# Minibinder mutations at the interface with chemotaxis protein CheD

The target is chemotaxis protein CheD from Archangium sp.

Target sequence: MKPAGGMEREAPAEPRAFFVYPGQLAASAEPRYYTTILGTCVSVCLFDPHAGVGGLNHYLLPYGTELTGPRYGNVALARLLREVLGHGAHREHLRAKVFGGMTSSRPMALHQDLGGGNVALALEWLSAAGIPILARDVGGHRGRKLLFHNQDGAAWVKHL

Starting binder sequence: MKYELTKEQIEEILEDNKEEFKEMTKYQGGRKEAIMSFLKALGLKEEEAKVYLDEFLKPLEKE

Predicted complex (target, then binder):
């Protein structure tokens, strides 16, 4: 796995990690490794490295018709922010990393660029919220395995 | 933007993410759970999603 965001520290060999399923999110004030697998979905890692608080989401669609769950990006981003703040993060210290959003290799697929739409939502939402994006590994035609350490925001990616 | 996805669109999205669902089994026995969560996010009710899940998984099994 390759580090994201210019950090030189190596991924732990066998981390005890929390797997985040599509449509879920998780955050903690306890040091934790989170892992997930991303195809067309996007994961935003949101963290306060001063407080040691952070988490991630895993959303499938950029905009839902209703605010019913974090499988929609607009809901997932807002809820992740509330969760990390609720765990003690400070708004001015928040940083983000963005991963996923693979595009279909089919020309003119029946579903249009869902991956691209998921990525665009994250970038626009984080910009509007004033949250700096420290790294991204998005788009393309390959899926990703993500490992994220919430305490310091370290992240590692393997293209599948 | 929002869509009500057709079954054909759902099948195409599942196929595009097929390798990712397969990879998830390496970390937990979570392939079925990941696909179920994904199907519910695409608008299927739990009962409908379960039937769809079974039909999708049959071609992917090696038996």
């Amino acid at each position: 796995m390759k580090p994201a965001g210019g950090m030189e520290r190596e991924a732990p060999a066998e981390p005890r990690a929390f797997f985040v399923y599509p449509g879920q999110l998780a955050a903690s004030a306890e040091p934790r490794y989170y892992t997930t697998i991303l195809g067309t979905c996007v994961s935003v890692c949101l963290f306060d490295p001063h407080a040691g608080v952070g988490g991630l989401n895993h959303y499938l669609l950029p905009y839902g018709t209703e605010l019913t769950g974090p499988r929609y990006g607009n809901v997932a981003l807002a809820r992740l922010l509330r969760e990390v703040l609720g765990h003690g993060a400070h708004r001015e210290h928040l940083r983000a990393k963005v991963f996923g959003g693979m595009t279909s290799s089919r020309p003119m697929a029946l579903h249009q660029d869902l991956g691209g739409g998921n990525v665009a939502l994250a970038l626009e939402w984080l910009s509007a919220a004033g949250i700096p994006i420290l790294a991204r590994d998005v788009g393309g035609h390959r899926g990703r395995k993500l490992l994220f350490h919430n305490q310091d925001g370290a992240a590692w990616v393997k293209h599948l | 933007m929002k869509y009500e996805l057709t079954k054909e669109q759902i099948e195409e999205i599942l196929e595009d993410n097929k390798e990712e669902f397969k990879e998830m089994t390496k970390y937990q026995g979570g392939r079925k759970e990941a696909i179920m969560s994904f199907l519910k996010a695409l608008g299927l009710k739990e009962e409908e999603a379960k039937v769809y899940l079974d039909e999708f998984l049959k071609p992917l099994e090696k038996e």

All structures are computed rather than measured, and each verdict on binding is a prediction drawn from the modelled interface.

## The two binder helices

Design 1 introduces F38K into helix 2 of the starting binder, which serves as the initial incumbent. The phenylalanine rests against target C41 and L60. The modelled interface deteriorates, and the mutation is dropped. Lysine keeps the L60 contact and hydrogen-bonds to target T40 but leaves C41, while binder E20 shifts its hydrogen bond from the backbone of target G143 to that of G39. A flexible, charged chain probably covers this nonpolar patch less well than an aromatic ring.

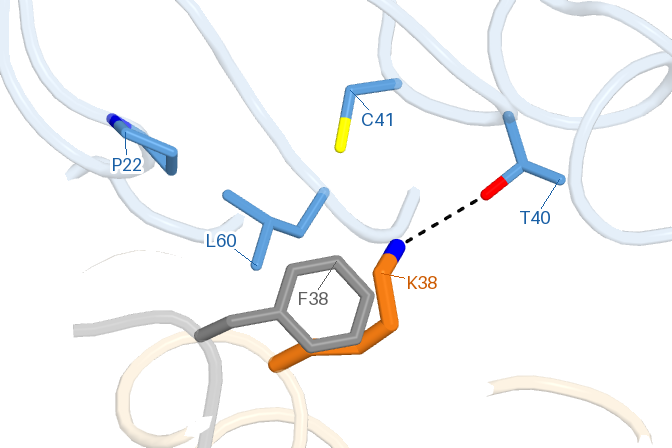
F38K beside target P22, T40, C41 and L60, with the old side chain in gray, the new one in orange and the target's residues in blue. The close-ups each come from a single predicted structure, whose polar contacts are dashed; some don't hold up in repeat predictions, and the text doesn't count them.

Design 2 carries E15I in helix 1, where the glutamate lies against target R106. Predicted stability is about the same, so the incumbent stays. Isoleucine only grazes R106. Binder E12 and D16 supply the salt bridges to that arginine, which may make a third acid unnecessary.

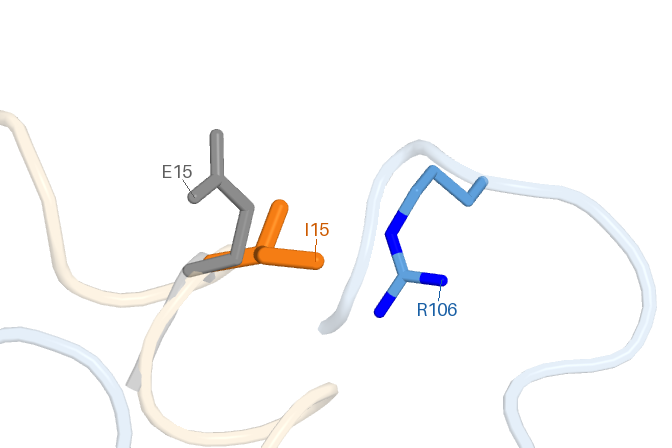
E15I next to target R106.

In design 3, E20M replaces a helix 1 glutamate that contacts target I37, G39 and G143 and hydrogen-bonds to the G143 backbone. The modelled interface holds level, and the mutation is not retained. Methionine gives up the hydrogen bond and lies along target I37, L38 and G39. Either the bond contributes little or the new contacts, including some made by binder Y3 and S37, offset its loss.

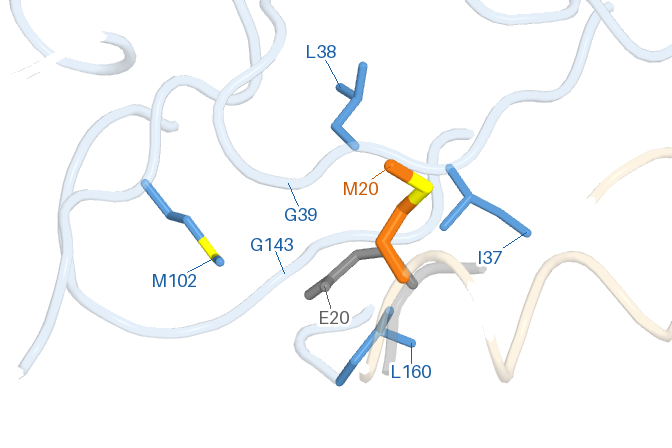
E20M with target I37, L38, G39, M102, G143 and L160.

Design 4 tests T25E at a helix 1 position that has no persistent contact with CheD. No appreciable change in stability is predicted, and the starting binder remains the incumbent. The glutamate does not engage the target either, which probably explains why the added charge matters so little.

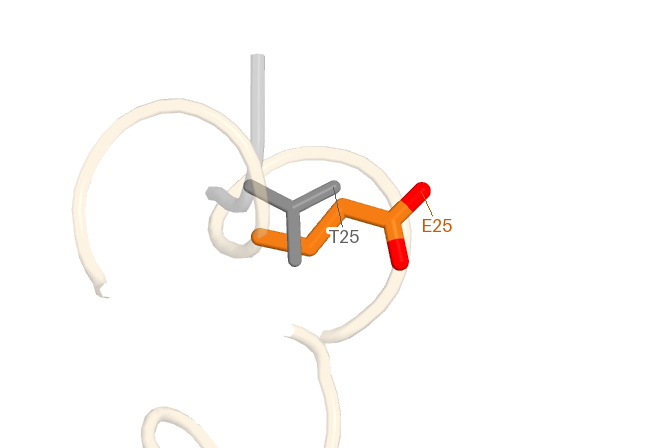
T25E, with no target residue near enough to be drawn.

## The N-terminal loop and the surface around target L61

Design 5 makes the mutation L5F in the binder's N-terminal loop, where leucine has no lasting hold on the target. This is predicted to stabilize the complex, and the design becomes the incumbent. The phenylalanine reaches target L61 and L114. Nearby, binder Y3 gains contact with target Y63 and a hydrogen bond to its backbone, although binder L42 loosens from L61. The larger ring seems to bridge two hydrophobic side chains that leucine cannot, and may help seat the loop.

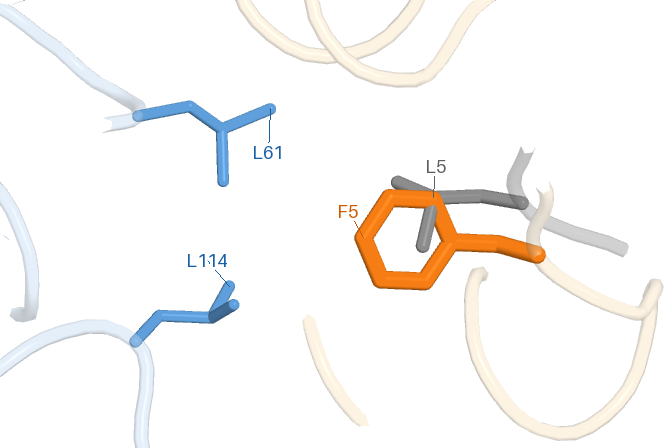
L5F with target L61 and L114.

In the same loop, design 6 introduces Y3K. The incumbent's tyrosine sits against target L61, Y63 and Y72 and forms the hydrogen bond to the Y63 backbone. Here the modelled interface deteriorates, so Y3 is kept. Lysine finds no stable partner, and binder M1 and S37 lose target contacts too. The ring probably anchors the loop on this aromatic and aliphatic surface in a way that lysine cannot.

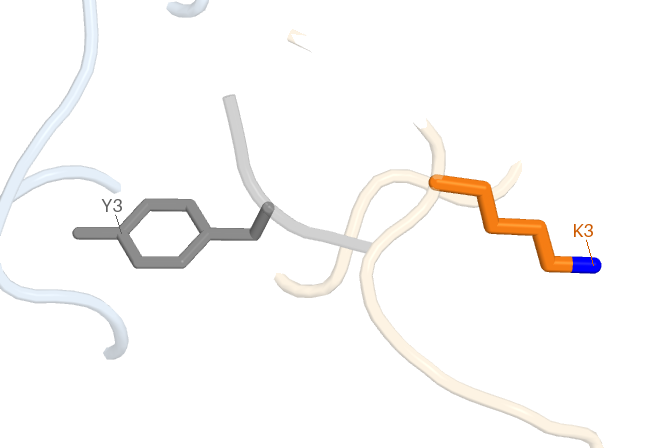
Y3K, with the old binder overlaid on the new pose and no target residue close enough to be drawn.

Design 7 replaces that same tyrosine, with its contacts to target L61, Y63 and Y72, through Y3I. The mutation is predicted to destabilize the complex and is discarded. Isoleucine merely brushes target Q112, and binder S37 loses its hydrogen bonds to target R71. Taken with the lysine result, this suggests that hydrophobicity alone is insufficient and that the site rewards tyrosine's reach, flat ring or hydrogen bonding.

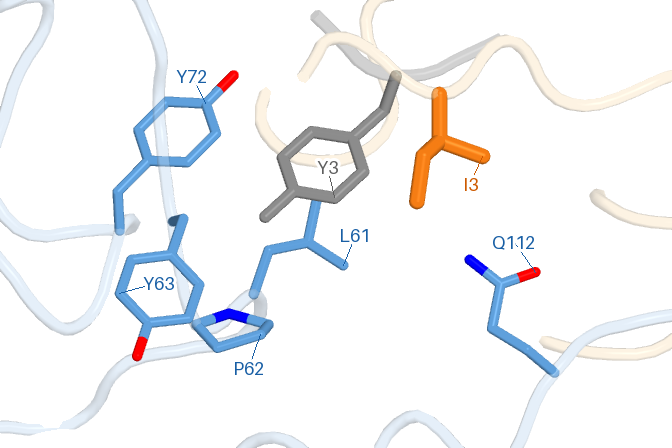
Y3I with target L61, P62, Y63, Y72 and Q112.

Design 8 carries L42D in helix 2, at a leucine that now makes only glancing contact with target L61. The prediction is a large destabilization, and the incumbent stands. No reliable pose emerges, so new contacts cannot be assigned. Aspartate may put an unpaired charge beside a hydrophobic surface or disturb the binder's own fold, but both explanations are conjecture.

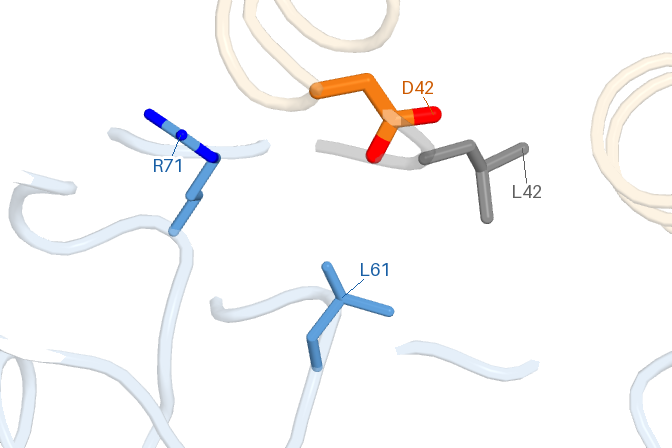
L42D near target L61 and R71.

## Helix 1 and the loop that follows it

Design 9 reverses a charge in helix 1 with E23R, at a glutamate that touches target I37 and L160. The modelled interface is essentially unchanged, and the mutation is left behind. Arginine keeps only the L160 contact. Neither residue forms a salt bridge with the target, so the sign of the charge appears unimportant here.

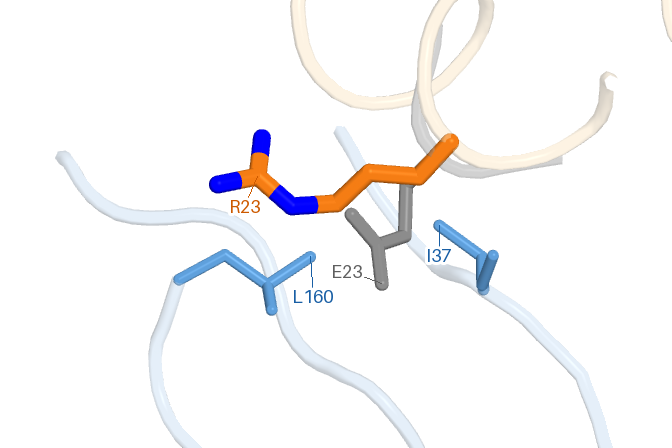
E23R with target I37 and L160.

Design 10 introduces E20Y. In the incumbent, this glutamate meets target I37, G39, M102 and G143 and hydrogen-bonds to the G143 backbone. A less stable complex is predicted, so E20 remains. Tyrosine contacts target I37, L38, G39 and H58, while binder S37 loses its backbone hydrogen bond to target R71. Methionine also gives up the G143 bond without a penalty, so the likelier cause is a rigid, bulky ring that fits poorly against the target backbone.

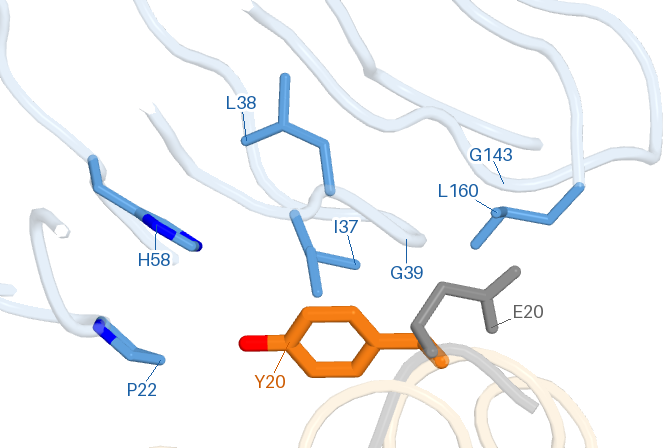
E20Y with target P22, I37, L38, G39, H58, G143 and L160.

In design 11, Q28P alters the loop between the binder helices, where glutamine is now only marginally in contact with target Y21. The modelled interface improves, and this design, carrying L5F/Q28P, takes over as the incumbent. The backbone at P28 forms a hydrogen bond with Y21. Proline restricts backbone rotation and may hold the loop in a shape that presents its carbonyl to the tyrosine.

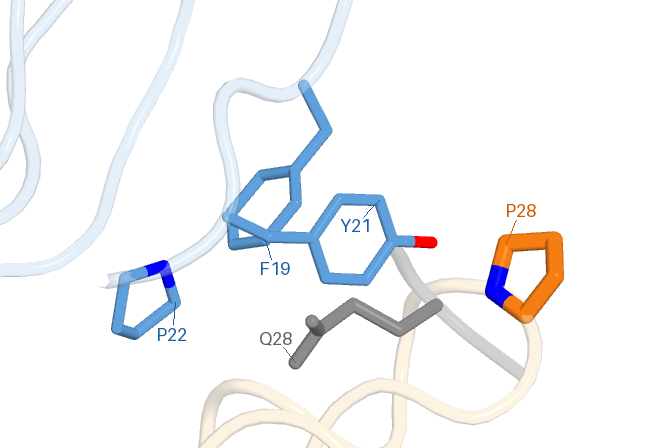
Q28P with target F19, Y21 and P22.

Design 12 changes the next loop residue with G29E. The glycine has no consistent target contact. Predicted stability falls, and the mutation is rejected. Glutamate just skims target Y21, while binder Y3, D16 and M24 lose contacts with target Y63, S104 and F19, respectively. Losses this widespread suggest that the loop needs a backbone conformation easiest for glycine, and that altering it shifts the binder.

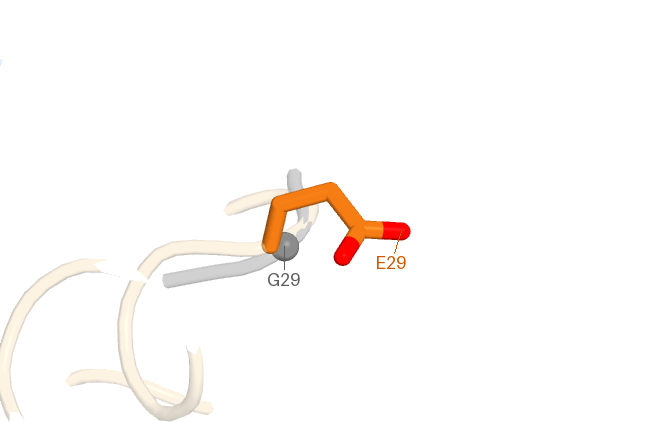
G29E, with no target residue within drawing range.

Design 13 places E12N in helix 1. The glutamate forms a salt bridge with target R106, contacts A109, L110 and H111, and hydrogen-bonds to H111 and the L110 backbone. The modelled interface neither improves nor deteriorates appreciably, and the incumbent is kept. Asparagine retains only contact and a backbone hydrogen bond with R106, and binder Q9 and I13 also lose interactions with this target loop. The contacts do not explain the tolerance, though exposed polar bonds often yield little net energy because they compete with water.

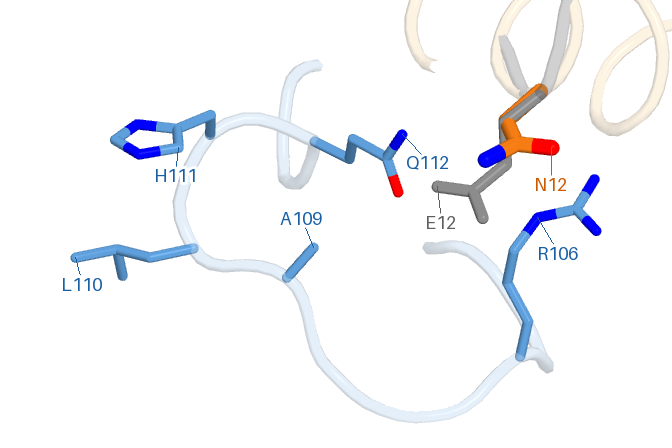
E12N with target R106, A109, L110, H111 and Q112.

With E20S, design 14 shortens the side chain that lies against target I37, G39 and G143 and hydrogen-bonds to the G143 backbone. Stability is predicted to stay about level, and the mutation is not adopted. Serine makes only faint contact with target I37, L38, G39 and L160. Since both serine and methionine are tolerated, avoiding a poor fit at position 20 seems to matter more than keeping any particular bond.

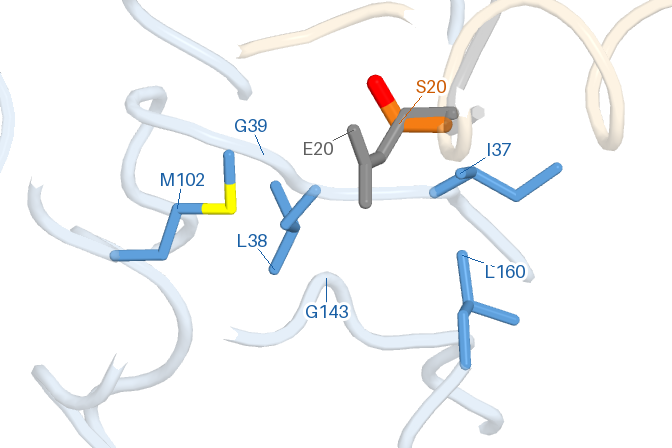
E20S with target I37, L38, G39, M102, G143 and L160.

## Helix 2 and the face of helix 1 toward target I37

Design 15 combines T25I/E33K/A41G. Binder T25 has no regular target contact. In helix 2, E33 lies against target Y21, while A41 touches target L60 and R71 and hydrogen-bonds through its backbone to Y72. Together the mutations are predicted to stabilize the complex, and all three pass into the new incumbent. I25 stays clear of the target, K33 keeps the Y21 contact, and G41 preserves the Y72 bond while giving up L60 and R71. Elsewhere, binder F5 re-engages target L61, and binder Y27 moves from target T35 and I37 toward Y21. The binder may settle into a better fit, but no single mutation can be credited.

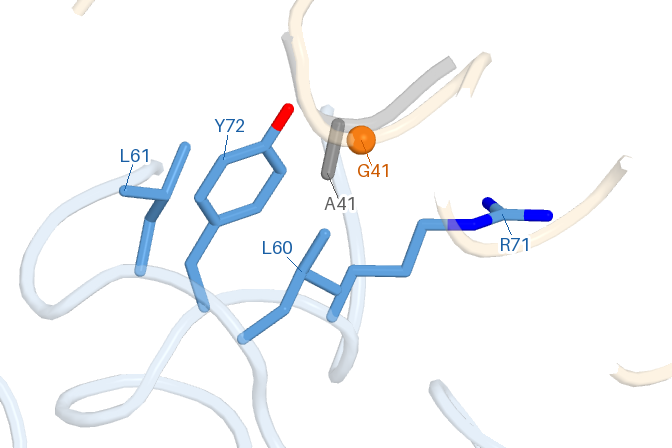
A41G with target L60, L61, R71 and Y72.

Design 16 applies E20Y to this incumbent, whose glutamate contacts target I37, G39, M102 and G143 and retains the G143 hydrogen bond. The modelled interface deteriorates sharply, and the mutation is set aside. Tyrosine lies on target I37, L38 and G39, this time without H58. Poor accommodation of the ring is again the likely cause, although the contacts do not show why the penalty is larger in this background.

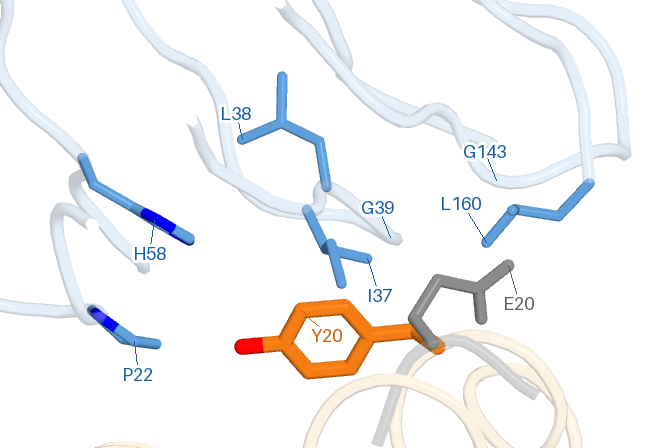
E20Y with target P22, I37, L38, G39, H58, G143 and L160.

Design 17 carries M1L/E20R/G41A. In the incumbent, M1 at the N-terminus lightly touches target Y63, E20 occupies its site between target I37 and G143, and the G41 backbone bonds to target Y72. This combination is predicted to destabilize the complex and is not carried forward. The binder adopts a different pose, with L1 against target G86 and H87, R20 bonded to the backbone of target S127 and A128, and A41 beside target A78, R82 and W125. The original site apparently suits this sequence less well, but the effect cannot be traced to one mutation.

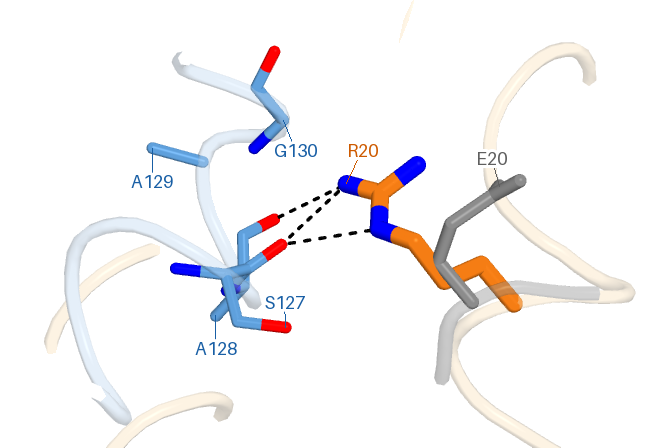
E20R with target S127, A128, A129 and G130, with the old binder overlaid on the new pose.

Design 18 introduces F5H/D16E/E20L. Binder F5 spans target L61 and L114, D16 hydrogen-bonds to target S104 and H111 and forms a salt bridge with R106, and E20 bonds to the target G143 backbone. A large loss of stability is predicted, leaving the incumbent in place. H5 scarcely reaches L114, E16 keeps the hydrogen bonds but loses the salt bridge, and L20 contacts only target I37 and L38. Binder Y3, N17 and M24 also lose contacts. Weaker hydrophobic anchoring and lost polar interactions may both contribute, but their shares cannot be separated.

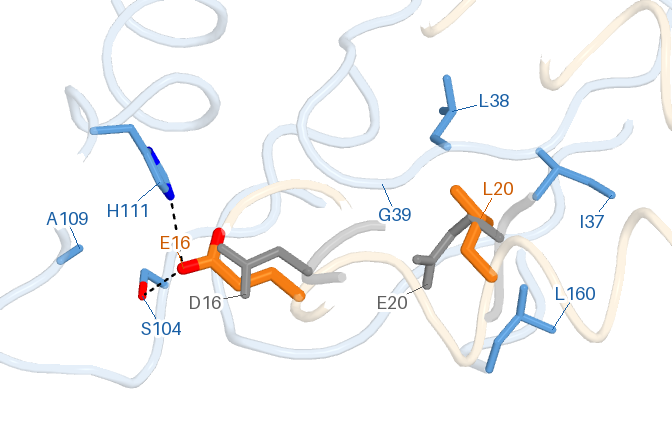
D16E and E20L with target I37, L38, G39, S104, A109, H111 and L160.

## The interface as a whole

The best binder overall is design 15, which carries L5F/T25I/Q28P/E33K/A41G and is predicted to form a far more stable complex than the starting binder, with a confidently modelled interface.

Final binder sequence: MKYEFTKEQIEEILEDNKEEFKEMIKYPGGRKKAIMSFLKGLGLKEEEAKVYLDEFLKPLEKE

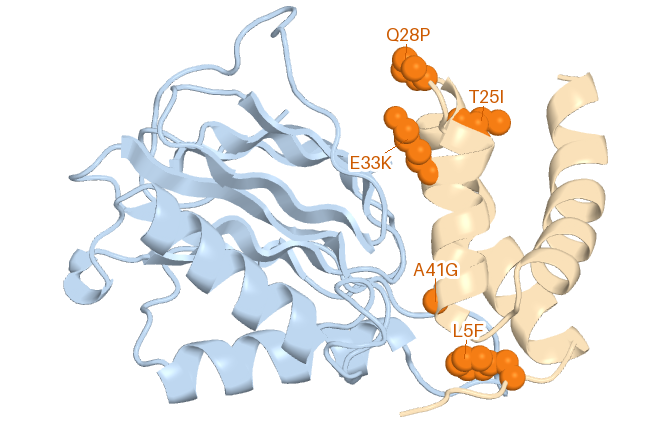
The whole final complex, with the target in pale blue, the binder in pale orange and the side chains that differ from the start as orange spheres.

The predictions favor aromatic side chains on CheD's hydrophobic patches: binder Y3 against target L61, Y63 and Y72, F5 across L61 and L114, and F38 against C41 and L60. They also favor proline followed by glycine at binder positions 28 and 29, near target Y21, and leucine over aspartate at 42. Binder I25, K33 and G41 are supported only as a group.

Helix 1 supplies a polar network in the model, with binder E12 and D16 paired to target R106 and N17 bonded to target T40. E12 tolerates asparagine, whereas D16 and N17 are never varied alone, so their individual importance is unknown. Binder positions 15, 23 and 25 each accept a change of charge, and position 20 accommodates glutamate, methionine or serine. The predictions argue against tyrosine at 20, lysine or isoleucine at 3, lysine at 38, glutamate at 29 and, especially, aspartate at 42.